Engineer: The target is a bacterial transcriptional regulator of the MarR family, and the binder is a 93-residue minibinder.

Target sequence: MPKDDDILLDLNQFFPYQLSILAQQVTEFIAKIYEKHGLTRTDWRVLAAVGFHGEISARDICKFTRLEKMPVSRAIAKLIRAGLLLQHPGSLDRRTNVLNLTSEGAKVHQHIIPLVKAQEERLLEGLSTQEREQLKALTVKLGQQLEVATK

Starting binder: SPSSRSRAEERRLAKRILAIAEEILEEFEGEDSEEAEELEDLVIILEIILNDDDEDFVDDLAAYIEEADDRFGDDFQEINEVSEEVIEIRRRQ

Predicted complex (target, then binder):
């Protein structure tokens, strides 16, 4: 019979597993907001990226969202068909197609923003102000360490 | 080189698929059907892929066609036939 200090891995005490499960739970918690508008997570992230950047290419959307090209392309097609995005030649380089929000896309985007921010507040309401600041800072710090270590 | 010729041929086939899809979509103008929506999506996706000068263009097109293969059925036989040529070129690499 193995003893307490033998070679065992308890996943519930393994930080990478804990973080993965929390990330999934957070994602599902926020998703309840934009799913009511018929948007998947990819759809929302694309819509949000275009809303934040304004004129932006599909390639740059992929870079900003860290999503794969094909899922982003499908989301763009869906959003264009729904009348929320439009695609046109770029103002700086007409050989490159870019995306903008339509007036309806801007309305949907502006409607959802305060709702996802309220859901973020609900997510964090059990934490003190100091705990929220510490959690956000540690998340950034760990992310920066990983970028350096994987270079 | 052989891979440069293969990529050029696949790009030409993708442009042919786009042209066929645009002609069919023009005939579907005003229709509110799942087939018209799928065709509209195909046109938009092909325009995104063809506008991309990334070296991964061939992989993106082949992946999309393999995923889409069953969605167009017999109603879009011209598209399916050209799409099979792209998949076949990919297999020869």
């Amino acid at each position: 019979m193995p003893k307490d200090d033998d070679i065992l891995l308890d996943l519930n005490q393994f930080f990478p597993y804990q973080l993965s499960i929390l990330a999934q739970q957070v994602t599902e918690f926020i998703a309840k907001i934009y799913e009511k508008h018929g948007l998947t997570r990819t759809d929302w992230r694309v819509l949000a990226a275009v809303g934040f950047h304004g004129e932006i290419s599909a390639r740059d959307i992929c870079k900003f969202t860290r999503l794969e090209k094909m899922p982003v392309s499908r989301a763009i097609a869906k959003l264009i068909r729904a009348g929320l995005l439009l695609q046109h030649p770029g103002s700086l380089d007409r050989r490159t197609n870019v995306l903008n929000l339509t007036s309806e896309g801007a309305k949907v985007h502006q409607h959802i923003i305060p709702l996802v921010k309220a859901q973020e507040e609900r997510l964090l309401e059990g934490l003190s102000t100091q705990e929220r600041e510490q959690l956000k800072a540690l998340t950034v710090k760990l992310g920066q360490q990983l970028e350096v270590a994987t270079k | 080189s052989p891979s440069s010729r293969s990529r050029a041929e696949e790009r030409r086939l993708a442009k042919r698929i786009l042209a066929i899809a645009e002609e069919i979509l023009e005939e579907f103008e005003g229709e509110d059907s799942e087939e018209a929506e799928e065709l509209e999506d195909l046109v938009i996706i092909l325009e995104i892929i063809l506008n991309d000068d990334d070296e991964d263009f061939v992989d993106d097109l082949a992946a999309y066609i393999e995923e889409a293969d069953d969605r167009f059925g017999d109603d879009f036989q011209e598209i399916n036939e050209v799409s099979e040529e792209v998949i076949e070129i990919r297999r020869r690499q």

What does the site look like?

Analyst: It centres on a target helix running from K69 to R81, where basic side chains surround a less polar patch formed by S73, I76, A77 and I80. The binder's second helix lays I44, I45 and I48 across that patch. Acidic residues on that helix, the following loop and the third helix meet target R59, K69, R74 and R81. All the structures and binding outcomes we discuss are computed predictions, not measurements.

Engineer: Binder E37, on the second helix, lies against target R81 and forms a salt bridge with it. What does E37K do?

Analyst: Predicted affinity is about unchanged, so the starting design remains the parent sequence. K37 loses the bridge but still touches R81. The charge here seems dispensable, perhaps because binder D41 also pairs with that arginine.

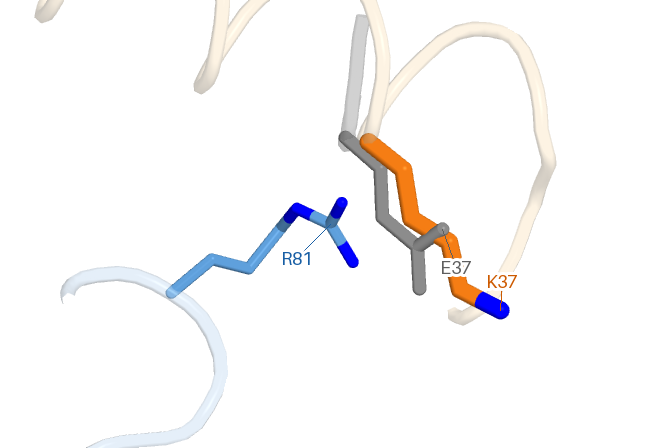
E37K beside target R81, with the old side chain gray, the new one orange and target residues blue, as in the other close-ups. Here and below, any dashes link polar atoms that lie close in one sampled model; the text counts only contacts that most of the models share.

Engineer: In the binder's loop, D54 forms a salt bridge with target K69. How does D54Y fare?

Analyst: Predicted affinity rises, and this variant becomes the parent sequence. Y54 rests against K69 and hydrogen-bonds to target S73. Binder I45 gains contact with target M70 and D52 bonds to the backbone of target A58, while N51 loses its backbone bonds to target R95 and N97. The likely benefit is a ring that covers the lysine's hydrocarbon stem while its hydroxyl reaches the serine.

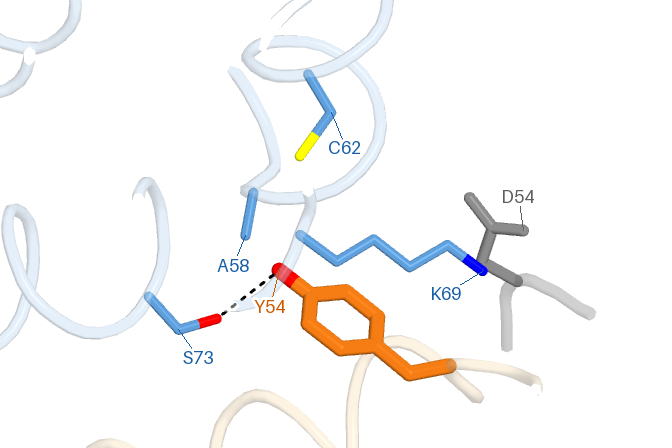
D54Y near target A58, C62, K69 and S73, with the old binder laid onto the new pose.

Engineer: Next door, E55 hydrogen-bonds to target K69 through its own backbone. What about E55D?

Analyst: The modelled interaction is about as strong as before, and the mutation is not kept. D55 forms a salt bridge with K69, but an exposed charge pair may gain little over the same charges in water.

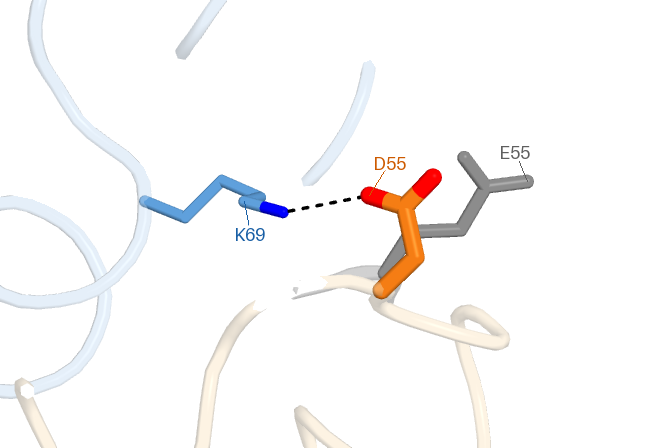
E55D beside target K69.

Engineer: L61, on the binder's third helix, only grazes target M70. What happens with L61Q?

Analyst: Predicted affinity falls sharply, and the variant has no reliable placement on the target. So slight a contact hardly explains that. The leucine may support the binder's own helix packing, which a polar glutamine could disturb.

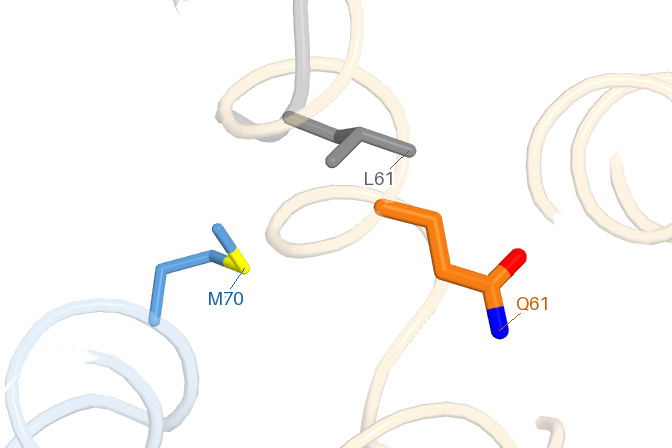
L61Q near target M70, with the variant laid onto the earlier design's pose.

Engineer: Back to Y54, which lies against target K69 and bonds to S73. What does Y54T give?

Analyst: It is predicted to weaken binding, so tyrosine stays. T54 only brushes K69 and has no bond to S73, and binder D52 loses its hydrogen bonds to target A58 and R59. Some contacts appear elsewhere, including binder Y64 with target M70. Threonine probably offers too little, having neither tyrosine's reach nor aspartate's charge.

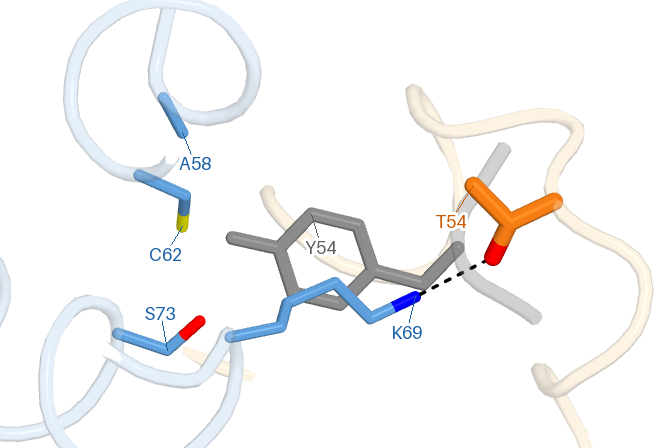
Y54T near target A58, C62, K69 and S73.

Engineer: E37 still has its salt bridge to target R81. How about E37Y?

Analyst: Predicted affinity is lower, and the parent sequence stands. Y37 touches R81 without the bridge, and binder Y54 loses its bond to target S73. Lysine gave up the same bridge at no clear cost, so the bulky ring may instead be nudging the binder out of position.

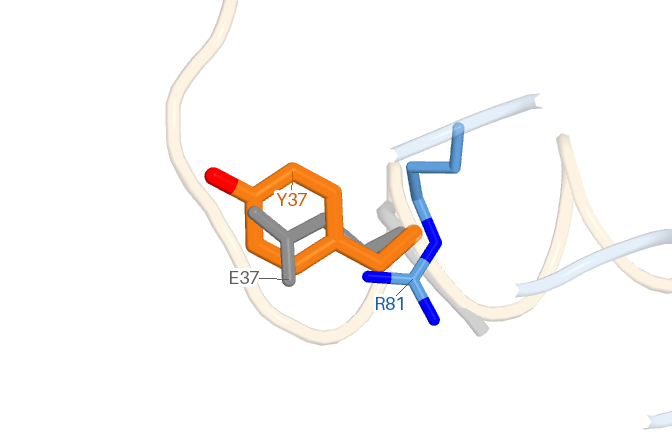
E37Y beside target R81.

Engineer: Binder I48 sits against target S73 and I76, in the middle of the site. What does I48L do?

Analyst: This mutation is expected to reduce affinity and is dropped. The pose becomes too uncertain to read contacts from. Leucine is the same size and similarly hydrophobic, so isoleucine's shape, branched close to the backbone, probably matters here.

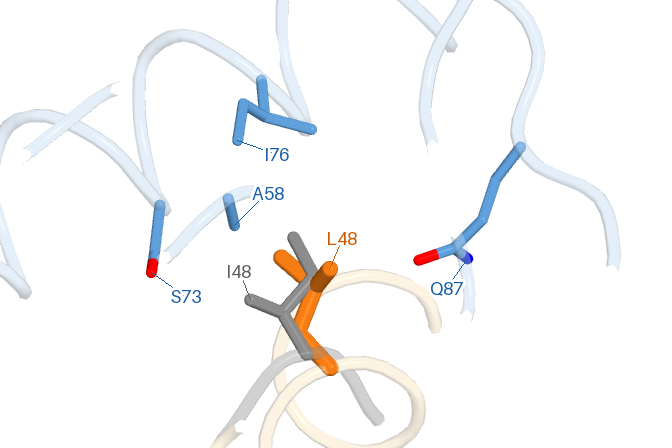
I48L near target A58, S73, I76 and Q87.

Engineer: And I48T, replacing that same isoleucine against target S73 and I76?

Analyst: The modelled interaction gets much weaker, again without a trustworthy pose, so I48 stays. Threonine keeps the branching but is smaller and polar. Together, these variants suggest that the position needs both isoleucine's shape and its nonpolar bulk.

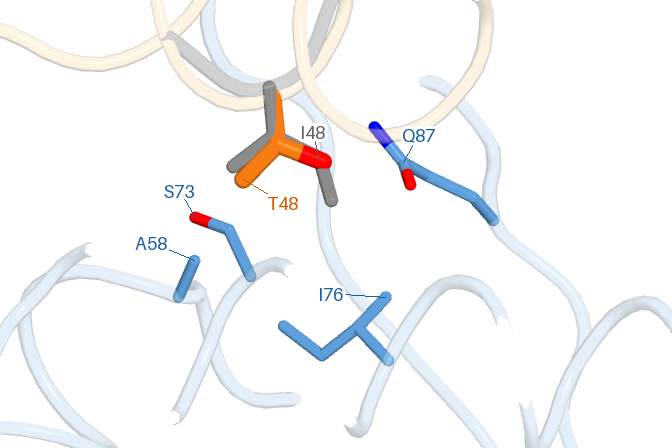
I48T near target A58, S73, I76 and Q87.

Engineer: N51, at the end of the binder's second helix, touches target N97. What comes of N51H?

Analyst: Predicted affinity falls, and asparagine is retained. H51 still touches N97, but binder D52 loses its backbone bond to target R59, and Y54 its bond to target S73. The larger ring may displace the neighbouring loop.

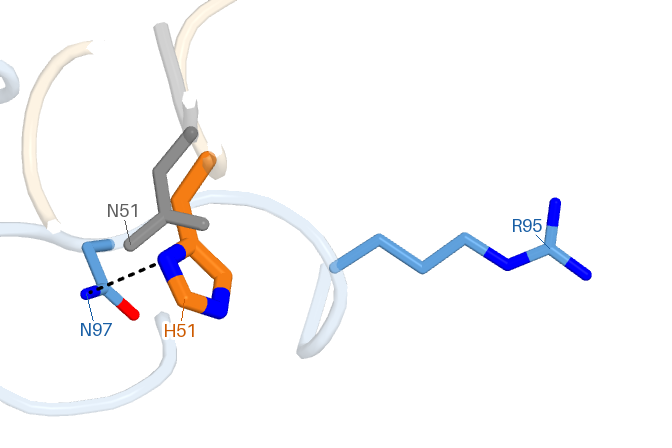
N51H near target R95 and N97.

Engineer: In the parent sequence, Y64 on the third helix leans against target R74. What about Y64E?

Analyst: There is no clear change in predicted affinity, so it is not carried forward. E64 forms a salt bridge with R74, while binder E67 loses its own. The arginine seems simply to trade partners.

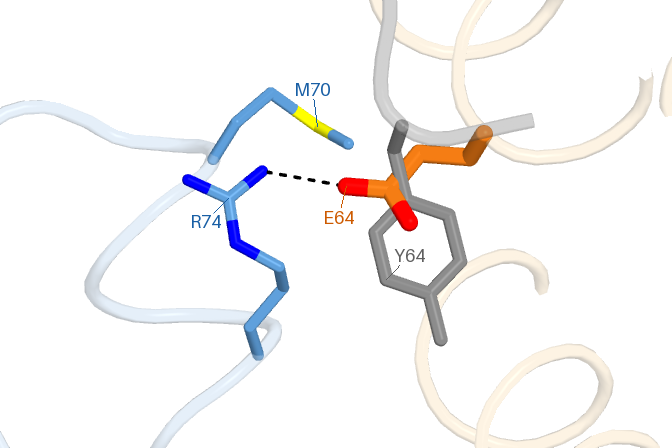
Y64E near target M70 and R74.

Engineer: Binder I44 covers target A77 and I80. How does I44L compare?

Analyst: The modelled interaction gets weaker, and I44 stays. L44 touches the same target residues, so the contacts don't explain the difference. A poorer fit from the altered branching is one possibility.

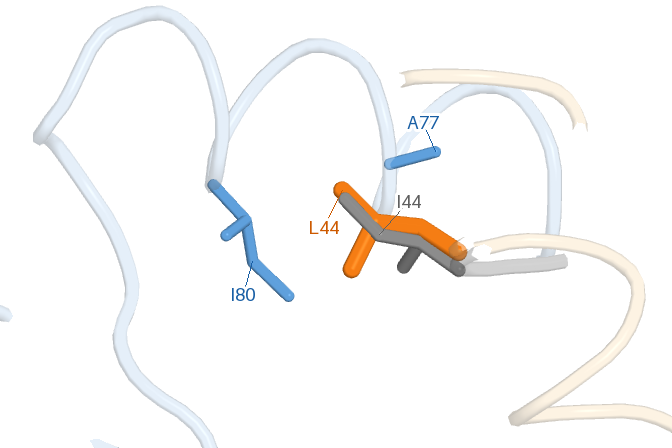
I44L beside target A77 and I80.

Engineer: Binder D41 touches target A77 and R81 and forms a salt bridge with the arginine. What does D41N do?

Analyst: It is predicted to weaken binding and is set aside. No dependable pose emerges. Asparagine has nearly the same shape without the charge, which suggests that this pairing with R81 matters more than the one from E37.

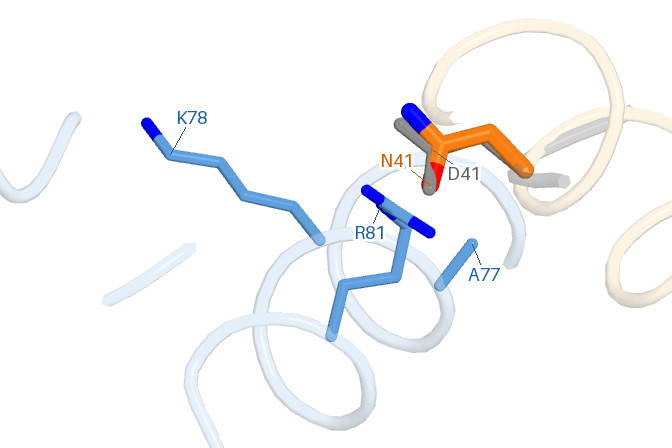
D41N near target A77, K78 and R81.

Engineer: On the third helix, E67 forms a salt bridge with target R74. What happens with E67Q?

Analyst: Predicted affinity is far lower, so glutamate stays. The binder's placement is uncertain, but the likely cause is that R74 is left without an acidic partner. That would fit Y64E, where the E67 bridge could go because another replaced it.

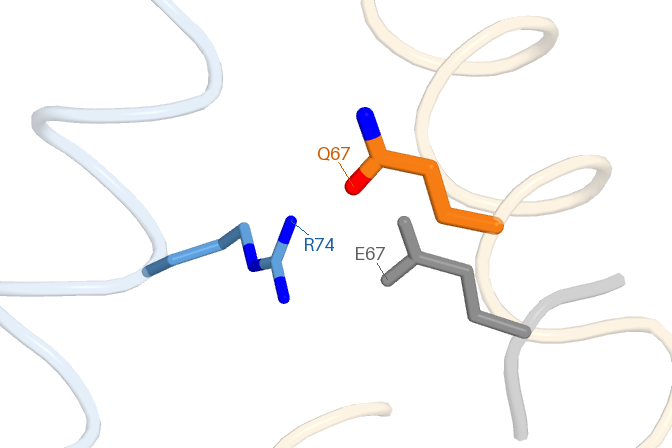
E67Q near target R74, with the variant laid onto the earlier design's pose.

Engineer: Loop residue E55 still meets target K69 through a backbone hydrogen bond. What does E55Y give?

Analyst: Predicted affinity rises greatly, making this the new parent sequence. Y55 lies against target K69 and S73 and hydrogen-bonds to the serine. The second helix's contacts shift too: I44 gains target R81 and I48 gains A77, while D41 loses A77 and I45 loses M70 and R74. The ring probably supplies a broad contact surface that neither acid at this position could.

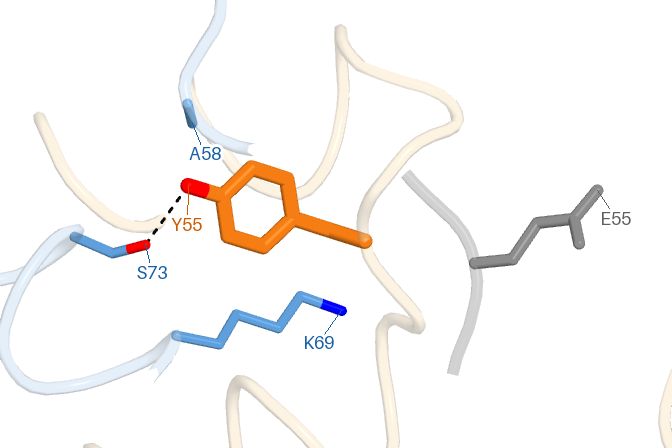
E55Y near target A58, K69 and S73, with the old binder laid onto the new pose.

Engineer: With Y55 beside it, Y54 now touches target A58, R59 and K69, and its backbone bonds to K69. What about Y54D?

Analyst: This mutation is expected to enhance affinity, and it is kept. D54 forms a salt bridge with target R59. Binder D41 and I45 regain the contacts they had just lost, while I44 and I48 give up their new ones and D41 lies less closely against R81. Tyrosine at 54 was favored while 55 was glutamate. Once Y55 covers K69, a second ring is probably redundant, and an acid facing R59 is more useful.

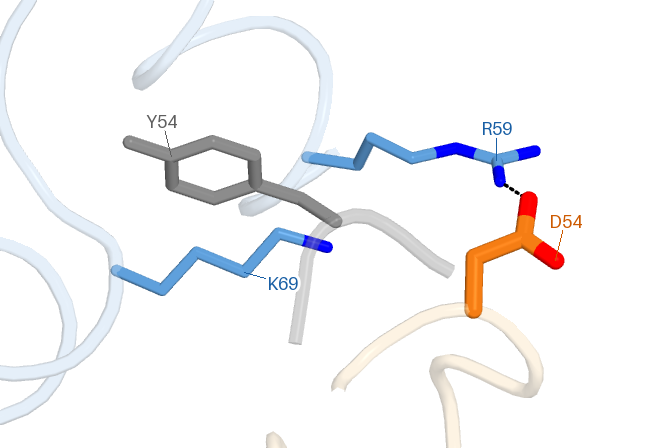
Y54D near target R59 and K69, with the old binder laid onto the new pose.

Engineer: Which design comes out best overall?

Analyst: That last variant, which differs from the start only by E55Y. Its predicted affinity is far higher than the starting design's, and its interface is modelled with confidence. Here Y55 rests against target K69 and hydrogen-bonds to the backbone of target M70.

Final binder: SPSSRSRAEERRLAKRILAIAEEILEEFEGEDSEEAEELEDLVIILEIILNDDDYDFVDDLAAYIEEADDRFGDDFQEINEVSEEVIEIRRRQ

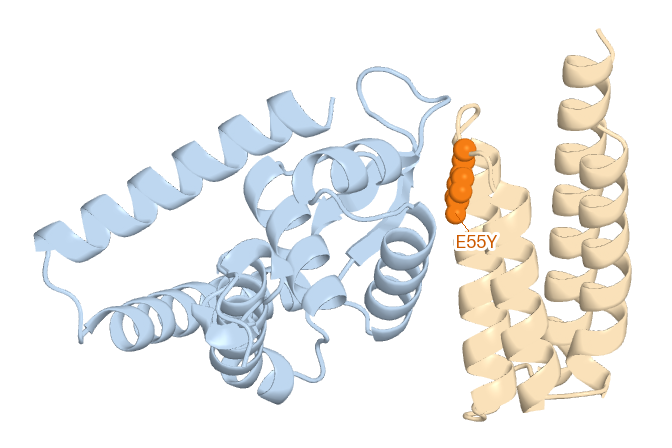
The whole final complex, with the target pale blue, the binder pale orange and the side chain that differs from the start shown as orange spheres.

Engineer: So what does this target want from a binder?

Analyst: The predictions favor a closely fitted nonpolar centre ringed by acids. Binder I44 and I48 are best left as isoleucines against target S73, I76, A77 and I80, alongside the untested I45. Around them, the predictions favor D41 facing target R81 and an acid facing target R74, either E67 or a glutamate at 64. In the loop they favor tyrosine at 55 against target K69, with aspartate at 54 pairing with target R59. N51 suits the edge by target N97, and L61 is worth keeping despite its slight contact.

They disfavor leucine at 44 or 48, threonine at 48 or 54, glutamine at 61, rings at 37 or 51, and neutral amides in place of D41 or E67. An added salt bridge is not necessarily a predicted gain, and the preferred side chain at 54 depends on what sits at 55.